# Reading an antibody interface with a PilZ domain protein

The target, a PilZ domain-containing protein from Alphaproteobacteria: METVDEALNAKLIACWQAALNTDDPEESQRWVEMAEWLSHRGDIPMPPPEPATSRRRVSDERRRFPRVPVRSPALLALEGRVLRGETLNLSRTGACFMFTDQNDLGEGETGSFTVQGWLEDRPALVLAVEPGMLRLRFADR

The starting antibody Fv: VH: QVQLVQSGAEVKKPGASVKVSCKAFGYNFKVSFIHWVRQAPGQGLEWVGWIIGGSGLTNYAQKFQGRVTMTRDTSISTAYMELSRLRSDDTAVYYCARLDDDLDVLDIWGQGTMVTVSS VL: DIQMTQSPSSVSASVGDRVTIACRASESIYNDLNWYQQRPGKAPQLLIYAASRLHSGVPSRFSGSGSGTDFTLTINSLQPEDFATYYCQQDSKLPYTFGGGTKLEIK

Modelled complex:
């Protein structure tokens, strides 16, 4: 018998994809709620939330689009360099991106953000730089 | 307090250029979008484009492509909009406005700069 | 471009009245609609965003509703300071576009 966890996990990922692919914030929220319901029903643990260590967390409650806890390989291509790491979460308008090395990266730089299997070459603005983490705002709207 | 302060009114002849400034106070200019919106006398509002304070990346409405140039000076937290080859229908109040990066809305506006183009 | 149509273009009302202003988009903008108040000689000020969410510091007598293509701004218990022009604006797609405005005159 095919495992229920594999089928439910595939549906969970499909809900996150749908949440990220809609321009409608209410539809995005409905997909996130569906994903949460599937996780509960299948006893599938959700990835942990982004760390509460940031001085820049003030805006979390004000977000227009929900964040989905996608953990996927990602890169940020800046002029003259590439940062590689993994997402903590994505939304229609932004991301949290973890990387292993601190660099002289500054707030206000823009680059091209790619998340394996989720998005390619999206223009992104660095909103905040934390130890090992970036907050990004997409610049294509 | 968070605010945007714009340069003073300008009177120009057709064919000239105008450069309007927008100085930001009380927030991190480098991580913000500054939008430009104009309003002809007695008319509605028209979006011109945006610039990112830190990187200088821009996006212009197609109507203004080729005539508008947006720049900034990060050291004084100031954005600029220059409009060239002015015509009488460019007469308007030009506003700068900040995009709130979480809500994606224009929440803080400058006081406006009247640009009058007359022959 | 998305066209935004506002009605009425003007309205006269008394202090204490309820006023309703309509805004229609030429295609679905979901809930990506903002309302601004502009007093004479002043910059626009944000009232409502995401169709129905009240901006910080805006009195609770203002409310917004709607989704898709049809939207409404309501002012309950109109006050003298509410004399202004009101604009809807979509931020679903660039270029951002605005309604033609509704001038509210207080009798």
């Amino acid at each position: 018998m095919e495992t229920v966890d594999e089928a439910l996990n595939a549906k969970l990922i499909a809900c996150w994809q749908a949440a990220l692919n809609t321009d409608d914030p209410e539809e995005s929220q409905r997909w996130v709620e569906m994903a949460e319901w599937l996780s509960h029903r299948g006893d599938i643990p959700m990835p942990p939330p982004e760390p509460a260590t940031s001085r820049r967390r003030v805006s979390d409650e004000r977000r227009r689009f929900p964040r989905v806890p996608v953990r996927s390989p990602a890169l940020l291509a800046l002029e003259g360099r590439v940062l590689r790491g993994e997402t903590l979460n994505l939304s229609r308008t932004g991301a949290c991106f973890m990387f292993t090395d601190q660099n002289d990266l500054g707030e206000g730089e823009t680059g091209s953000f790619t998340v394996q299997g989720w998005l390619e070459d999206r223009p992104a603005l660095v909103l905040a730089v934390e130890p090992g983490m970036l907050r990004l705002r997409f610049a294509d709207r | 307090q968070v605010q945007l302060v714009q340069s003073g009114a300008e009177v120009k002849k057709p064919g000239a250029s105008v450069k309007v400034s927008c100085k930001a106070f009380g927030y991190n200019f480098k991580v913000s979008f500054i939008h430009w919106v104009r309003q002809a006398p007695g008319q509605g509002l028209e979006w011109v484009g945006w610039i990112i304070g830190g990187s200088g990346l821009t996006n212009y409405a197609q109507k203004f492509q080729g005539r508008v140039t947006m720049t900034r000076d990060t050291s004084i937290s100031t954005a600029y909009m220059e409009l060239s080859r002015l015509r009488s229908d460019d007469t308007a109040v030009y506003y700068c406005a900040r995009l709130d990066d979480d809500l994606d809305v224009l929440d803080i506006w400058g006081q406006g700069t009247m640009v009058t183009v007359s022959s | 471009d998305i066209q935004m149509t506002q009605s009425p273009s003007s309205v006269s009302a008394s202090v204490g009245d309820r006023v309703t202003i309509a805004c229609r988009a030429s295609e679905s903008i979901y809930n990506d609609l903002n309302w601004y108040q502009q007093r004479p000689g002043k910059a626009p000020q944000l009232l409502i965003y995401a169709a129905s969410r009240l901006h910080s510091g805006v009195p609770s007598r203002f409310s917004g509703s709607g989704s898709g293509t049809d939207f409404t701004l309501t002012i309950n218990s109109l006050q003298p300071e509410d004399f202004a022009t009101y604009y809807c604006q979509q931020d679903s797609k660039l270029p951002y576009t605005f309604g033609g405005g509704t001038k509210l005159e207080i009798k």

The site combines a hydrophobic patch (Leu125, Leu127, Ala139), a polar edge (Glu107 to Thr110), a group of arginines (Arg56, Arg62, Arg64, Arg137, Arg141) and an acidic stretch (Asp23 to Glu26). All structures and outcomes here come from computation, not from experiment.

Each candidate is compared with the parent, the best design so far. Antibody residues are marked heavy-chain or light-chain and numbered sequentially along each chain; unmarked residues belong to the target.

## The hydrophobic patch and the acidic stretch

What does heavy-chain Phe33→Ile/Leu103→Tyr do to the starting design?

The modelled interface deteriorates, so the parent stays. In CDR-H1, heavy-chain Phe33 lies against Leu125, Arg137 and Ala139, whereas the smaller isoleucine reaches only Leu125. The new CDR-H3 tyrosine keeps contact with Arg62 and hydrogen-bonds to the Ser59 backbone, but heavy-chain Asp100 loses its salt bridge to Arg62. Either mutation could be responsible.

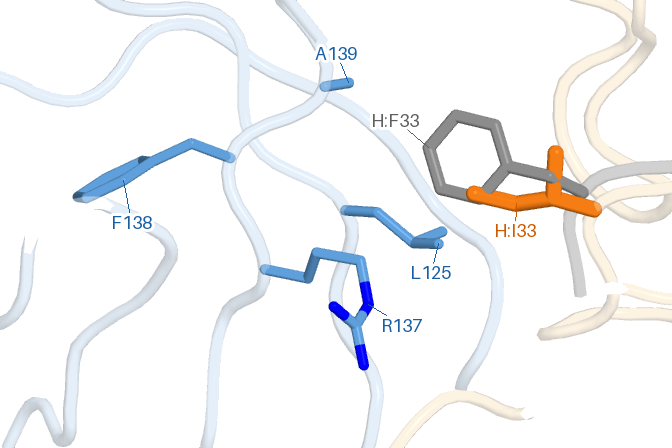
Heavy-chain Phe33→Ile beside Leu125, Arg137 and Ala139, with the old side chain gray, the new one orange and target residues blue. Only one of the repeated predictions is pictured each time, with dashes for its possible hydrogen bonds; only those that persist from model to model count as bonds in the text.

How does light-chain Asp32→Asn fare in CDR-L1?

Predicted affinity increases, and this candidate becomes the parent. A salt bridge to Arg64 gives way to hydrogen bonds with Arg64, Arg141 and the Asp23 backbone. An amide both donates and accepts hydrogen bonds, which probably suits a spot between acidic and basic residues.

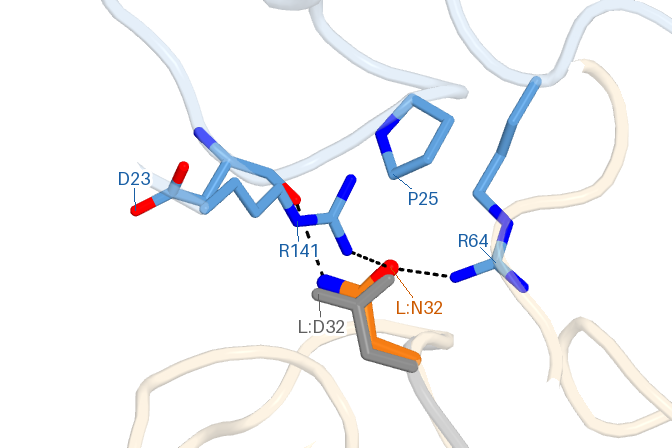
Light-chain Asp32→Asn with Asp23, Pro25, Arg64 and Arg141.

What follows from heavy-chain Val31→Ile/light-chain Asn31→Asp?

The pair is disfavored by the calculation and dropped. Isoleucine touches Glu107 and Leu127 just as valine does. The aspartate still rests on Pro25 but brings negative charge near Asp24 and Glu26, making repulsion a plausible, though unisolated, cause.

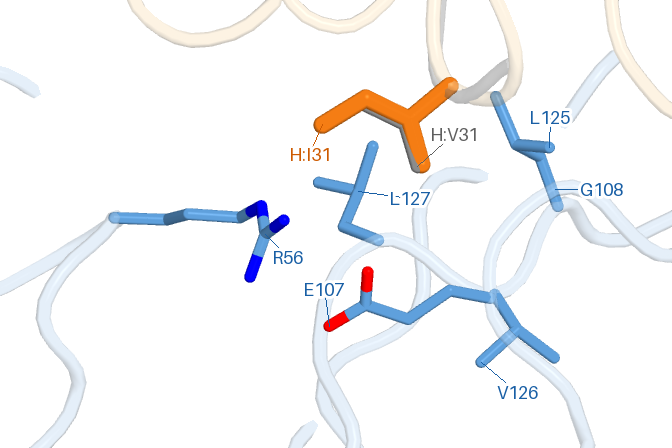
Heavy-chain Val31→Ile with Glu107, Leu125 and Leu127.

## The arginines and the polar edge

Does heavy-chain Asp104→Glu in CDR-H3 make a difference?

The computed result is essentially unchanged, and the parent is retained. Aspartate forms salt bridges with Arg137 and Arg141. Glutamate keeps the latter and hydrogen-bonds to Thr93 and, through its backbone, Arg64, but merely lies against Arg137. Gains and losses seem to cancel.

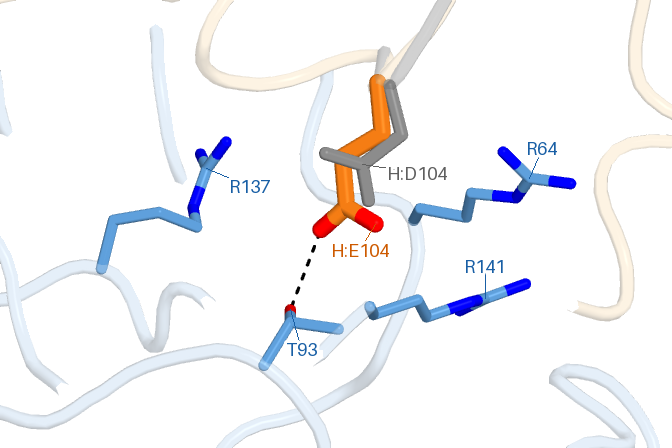
Heavy-chain Asp104→Glu with Arg64, Thr93, Arg137 and Arg141.

What happens with heavy-chain Gly54→His in CDR-H2?

It is computed to be unfavorable. Glycine only grazes Gly108, while histidine sits against Gly108 and Glu109. The added contact does not explain the loss; perhaps the loop needs glycine's backbone freedom.

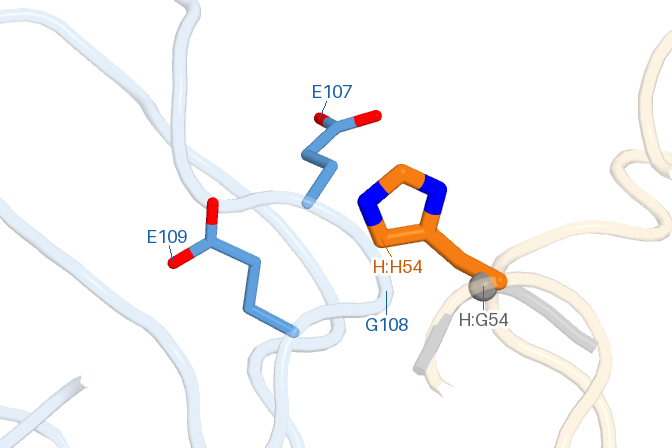
Heavy-chain Gly54→His with Glu107, Gly108 and Glu109.

## Around Leu125 and Leu127

How does the calculation treat heavy-chain Val31→Leu?

Predicted affinity decreases. Both side chains meet Glu107 and Leu127, although heavy-chain Leu57 now loses touch with Thr110. The local contacts give no clear reason, but valine's compact shape may fit more closely.

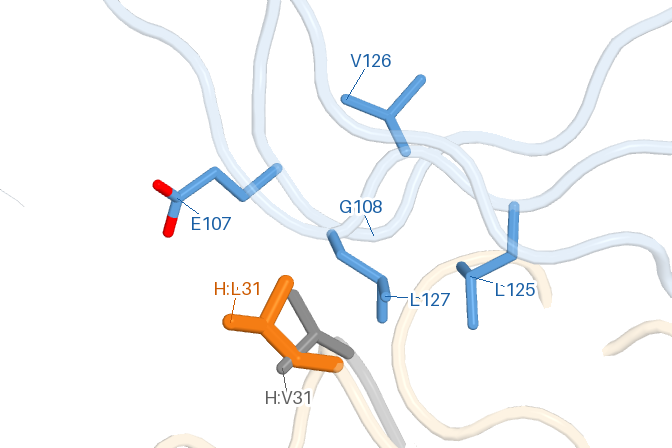
Heavy-chain Val31→Leu with Glu107, Leu125 and Leu127.

What is the effect of heavy-chain Val31→Thr/Ile52→Leu?

The modelled interface deteriorates sharply. Threonine preserves valine's contacts but brings a polar hydroxyl to a partly hydrophobic surface. In CDR-H2, isoleucine rests on Leu125, which leucine only brushes, and heavy-chain Phe33 also loses Leu125. Looser coverage of the patch is a likely cause, though the mutations cannot be separated.

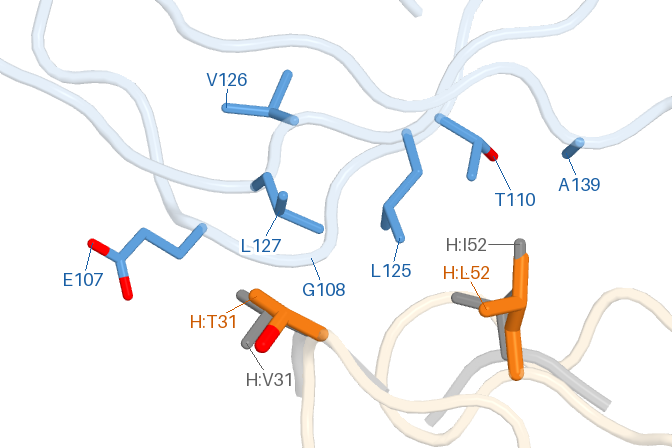
Heavy-chain Val31→Thr/Ile52→Leu with Glu107, Thr110, Leu125, Leu127 and Ala139.

## Around Arg62 and Arg64

How does heavy-chain Leu103→Tyr/light-chain Asn32→Asp compare with the parent?

The calculation disfavors it. Tyrosine adds a hydrogen bond to Arg62 but lacks leucine's backbone bond to Arg64. The aspartate exchanges the amide's hydrogen bonds for a salt bridge to Arg64. That undoes the earlier gain and probably accounts for some of the decline.

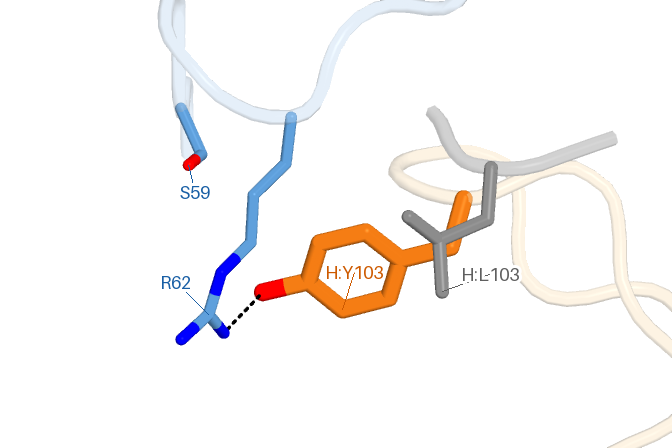
Heavy-chain Leu103→Tyr with Ser59 and Arg62.

And heavy-chain Asp102→Thr/light-chain Asn32→Tyr?

Predicted affinity holds about level, and neither mutation is kept. Threonine gives up aspartate's salt bridge to Arg62 and hydrogen bond to Ser59. Tyrosine retains the bond to the Asp23 backbone and trades those to Arg64 and Arg141 for packing against Pro25, Arg64 and Phe65, which may offset the losses.

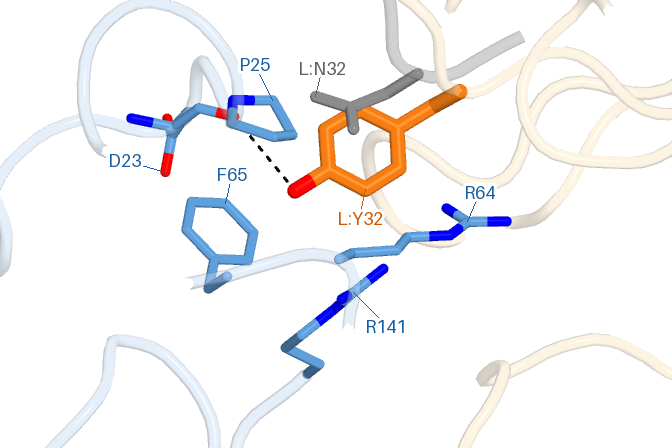
Light-chain Asn32→Tyr with Asp23, Pro25, Arg64, Phe65 and Arg141.

What comes of heavy-chain Leu99→Phe/light-chain Asp91→Ser?

The modelled interface improves, and both mutations enter the parent. In CDR-H3, phenylalanine, like leucine, hardly reaches Arg137. In CDR-L3, serine keeps a backbone hydrogen bond to Arg141 but gives up the salt bridge to Arg64. Elsewhere, heavy-chain Asp101 gains contact with Arg137, and heavy-chain Lys30 with Glu107. The benefit may therefore be indirect, and neither mutation can be credited alone.

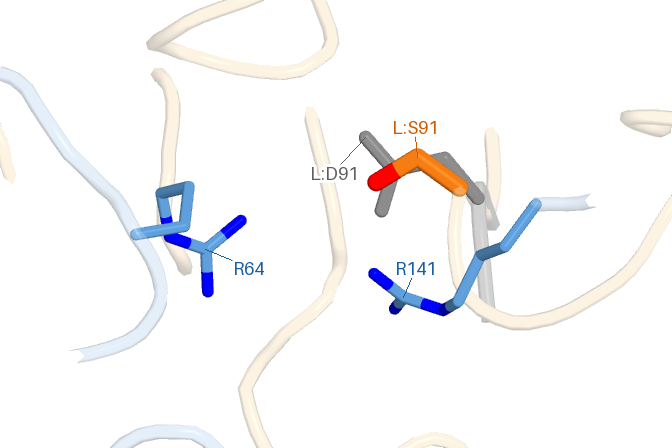
Light-chain Asp91→Ser with Arg64 and Arg141.

## The strand surface

Where does heavy-chain Phe33→Leu/light-chain Ser92→Thr lead?

This candidate is computed to be unfavorable. Leucine loses the ring's contacts with Arg137 and Ala139 and scarcely meets Leu125, while heavy-chain Trp50 parts from Ala139. Threonine keeps the backbone bond to Arg141 and adds contact with Asp23. As with isoleucine earlier, losing the ring is a likely but unproven cause.

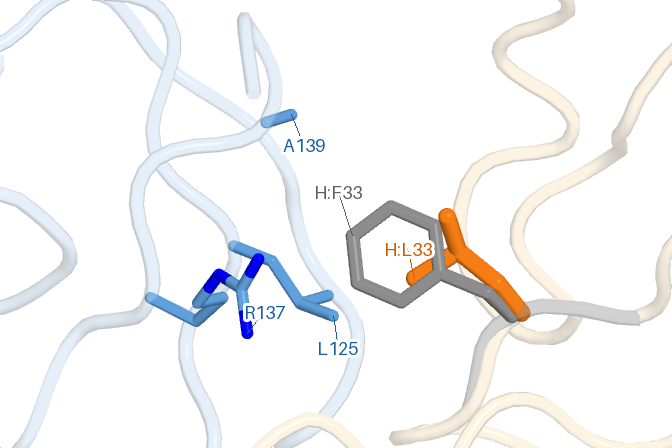
Heavy-chain Phe33→Leu with Leu125, Arg137 and Ala139.

What does heavy-chain Ser55→Tyr do in CDR-H2?

Predicted affinity decreases. The backbone bond to Gly108 and packing against Thr110 survive, but the hydrogen bond to Thr110 and contact with Glu109 disappear. Tyrosine's hydroxyl is probably too far from the backbone to replace serine's.

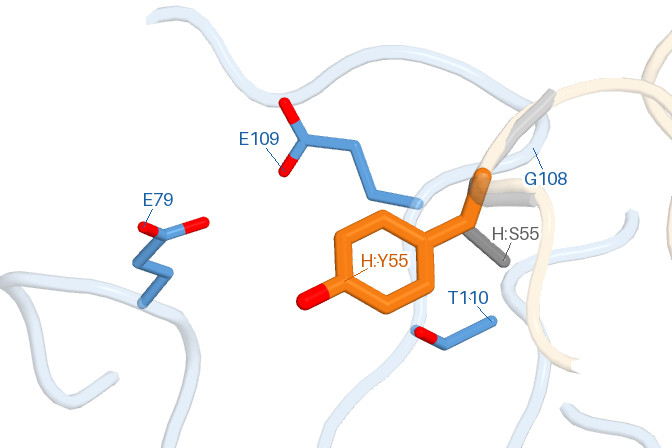
Heavy-chain Ser55→Tyr with Gly108, Glu109 and Thr110.

## Around Arg137 and Arg141

How does heavy-chain Phe99→Tyr fare?

It is disfavored by the calculation. Either ring only skims Arg137. Heavy-chain Asp101 loses contact with Leu127, while heavy-chain Asp104 gains a salt bridge to Arg64. These mixed changes leave the result unexplained.

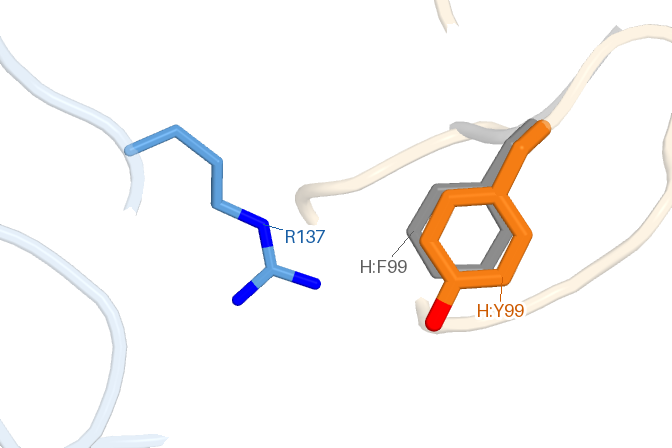
Heavy-chain Phe99→Tyr with Arg137.

What about light-chain Ser92→Trp in CDR-L3?

Predicted affinity decreases steeply. Tryptophan lies against Asp23 and Arg141, but serine's backbone hydrogen bond to Arg141 is gone, as is the bond from light-chain Asn31 to Glu26. Despite new contacts elsewhere, the bulky ring may disturb how the loop sits.

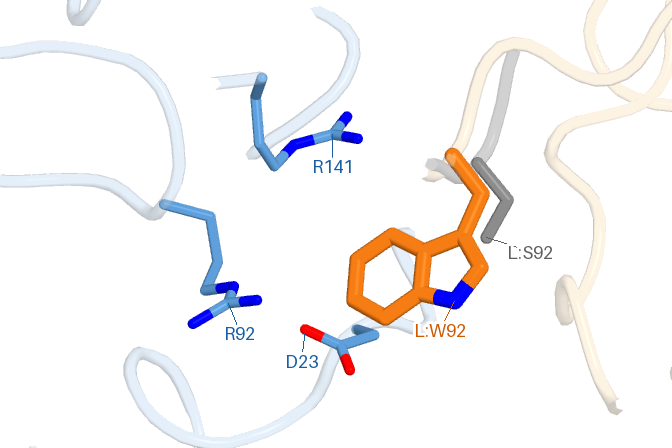
Light-chain Ser92→Trp with the target's Asp23, Arg92 and Arg141.

What does heavy-chain Asp104→Glu do in the present parent?

It is favored by the calculation and carried forward. Aspartate pairs with Arg137 and Arg141; the longer glutamate lies against both and Arg64, forming a salt bridge with each. The same mutation makes little difference before heavy-chain Leu99→Phe/light-chain Asp91→Ser. One reading is that removing the light-chain acid frees Arg64 for a new partner.

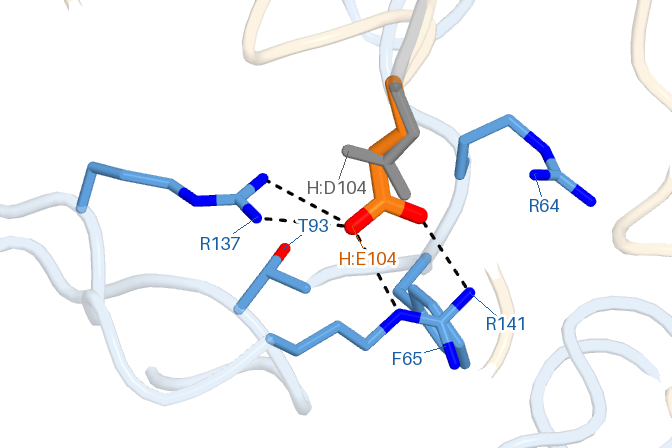
Heavy-chain Asp104→Glu with Arg64, Phe65, Thr93, Arg137 and Arg141.

## The whole interface

That candidate is the best overall: VH: QVQLVQSGAEVKKPGASVKVSCKAFGYNFKVSFIHWVRQAPGQGLEWVGWIIGGSGLTNYAQKFQGRVTMTRDTSISTAYMELSRLRSDDTAVYYCARFDDDLEVLDIWGQGTMVTVSS VL: DIQMTQSPSSVSASVGDRVTIACRASESIYNNLNWYQQRPGKAPQLLIYAASRLHSGVPSRFSGSGSGTDFTLTINSLQPEDFATYYCQQSSKLPYTFGGGTKLEIK

It carries heavy-chain Leu99→Phe/Asp104→Glu and light-chain Asp32→Asn/Asp91→Ser. Its interface is confidently modelled and is computed to be far more favorable than the starting one.

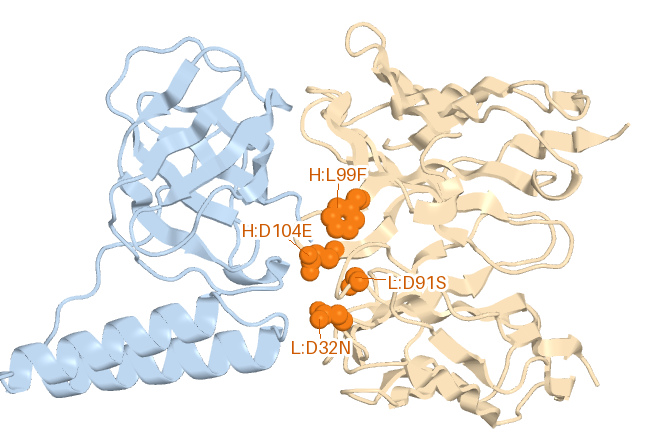
The final complex, with the target pale blue, the antibody pale orange and side chains that differ from the start as orange spheres.

The predictions favor an acidic CDR-H3 facing the arginines: heavy-chain Asp100, Asp101 and Asp102 toward Arg56 and Arg62, and heavy-chain Glu104 among Arg64, Arg137 and Arg141. The glutamate's advantage appears alongside heavy-chain Phe99 and light-chain Ser91. Where the arginines meet the acidic stretch, the neutral amide of light-chain Asn32 is preferred to an acid.

Over the hydrophobic patch, they favor keeping aromatic heavy-chain Phe33 and Trp50 and branched heavy-chain Val31 and Ile52, although the tryptophan is untested and much of the evidence comes from paired mutations. The polar edge suits small residues, namely heavy-chain Gly54 and the hydrogen-bonding heavy-chain Ser55.

The predictions argue against bulk at those small residues or at light-chain Ser92, against a hydroxyl on heavy-chain Phe99 and, more tentatively, against negative charge beside Asp24 and Glu26.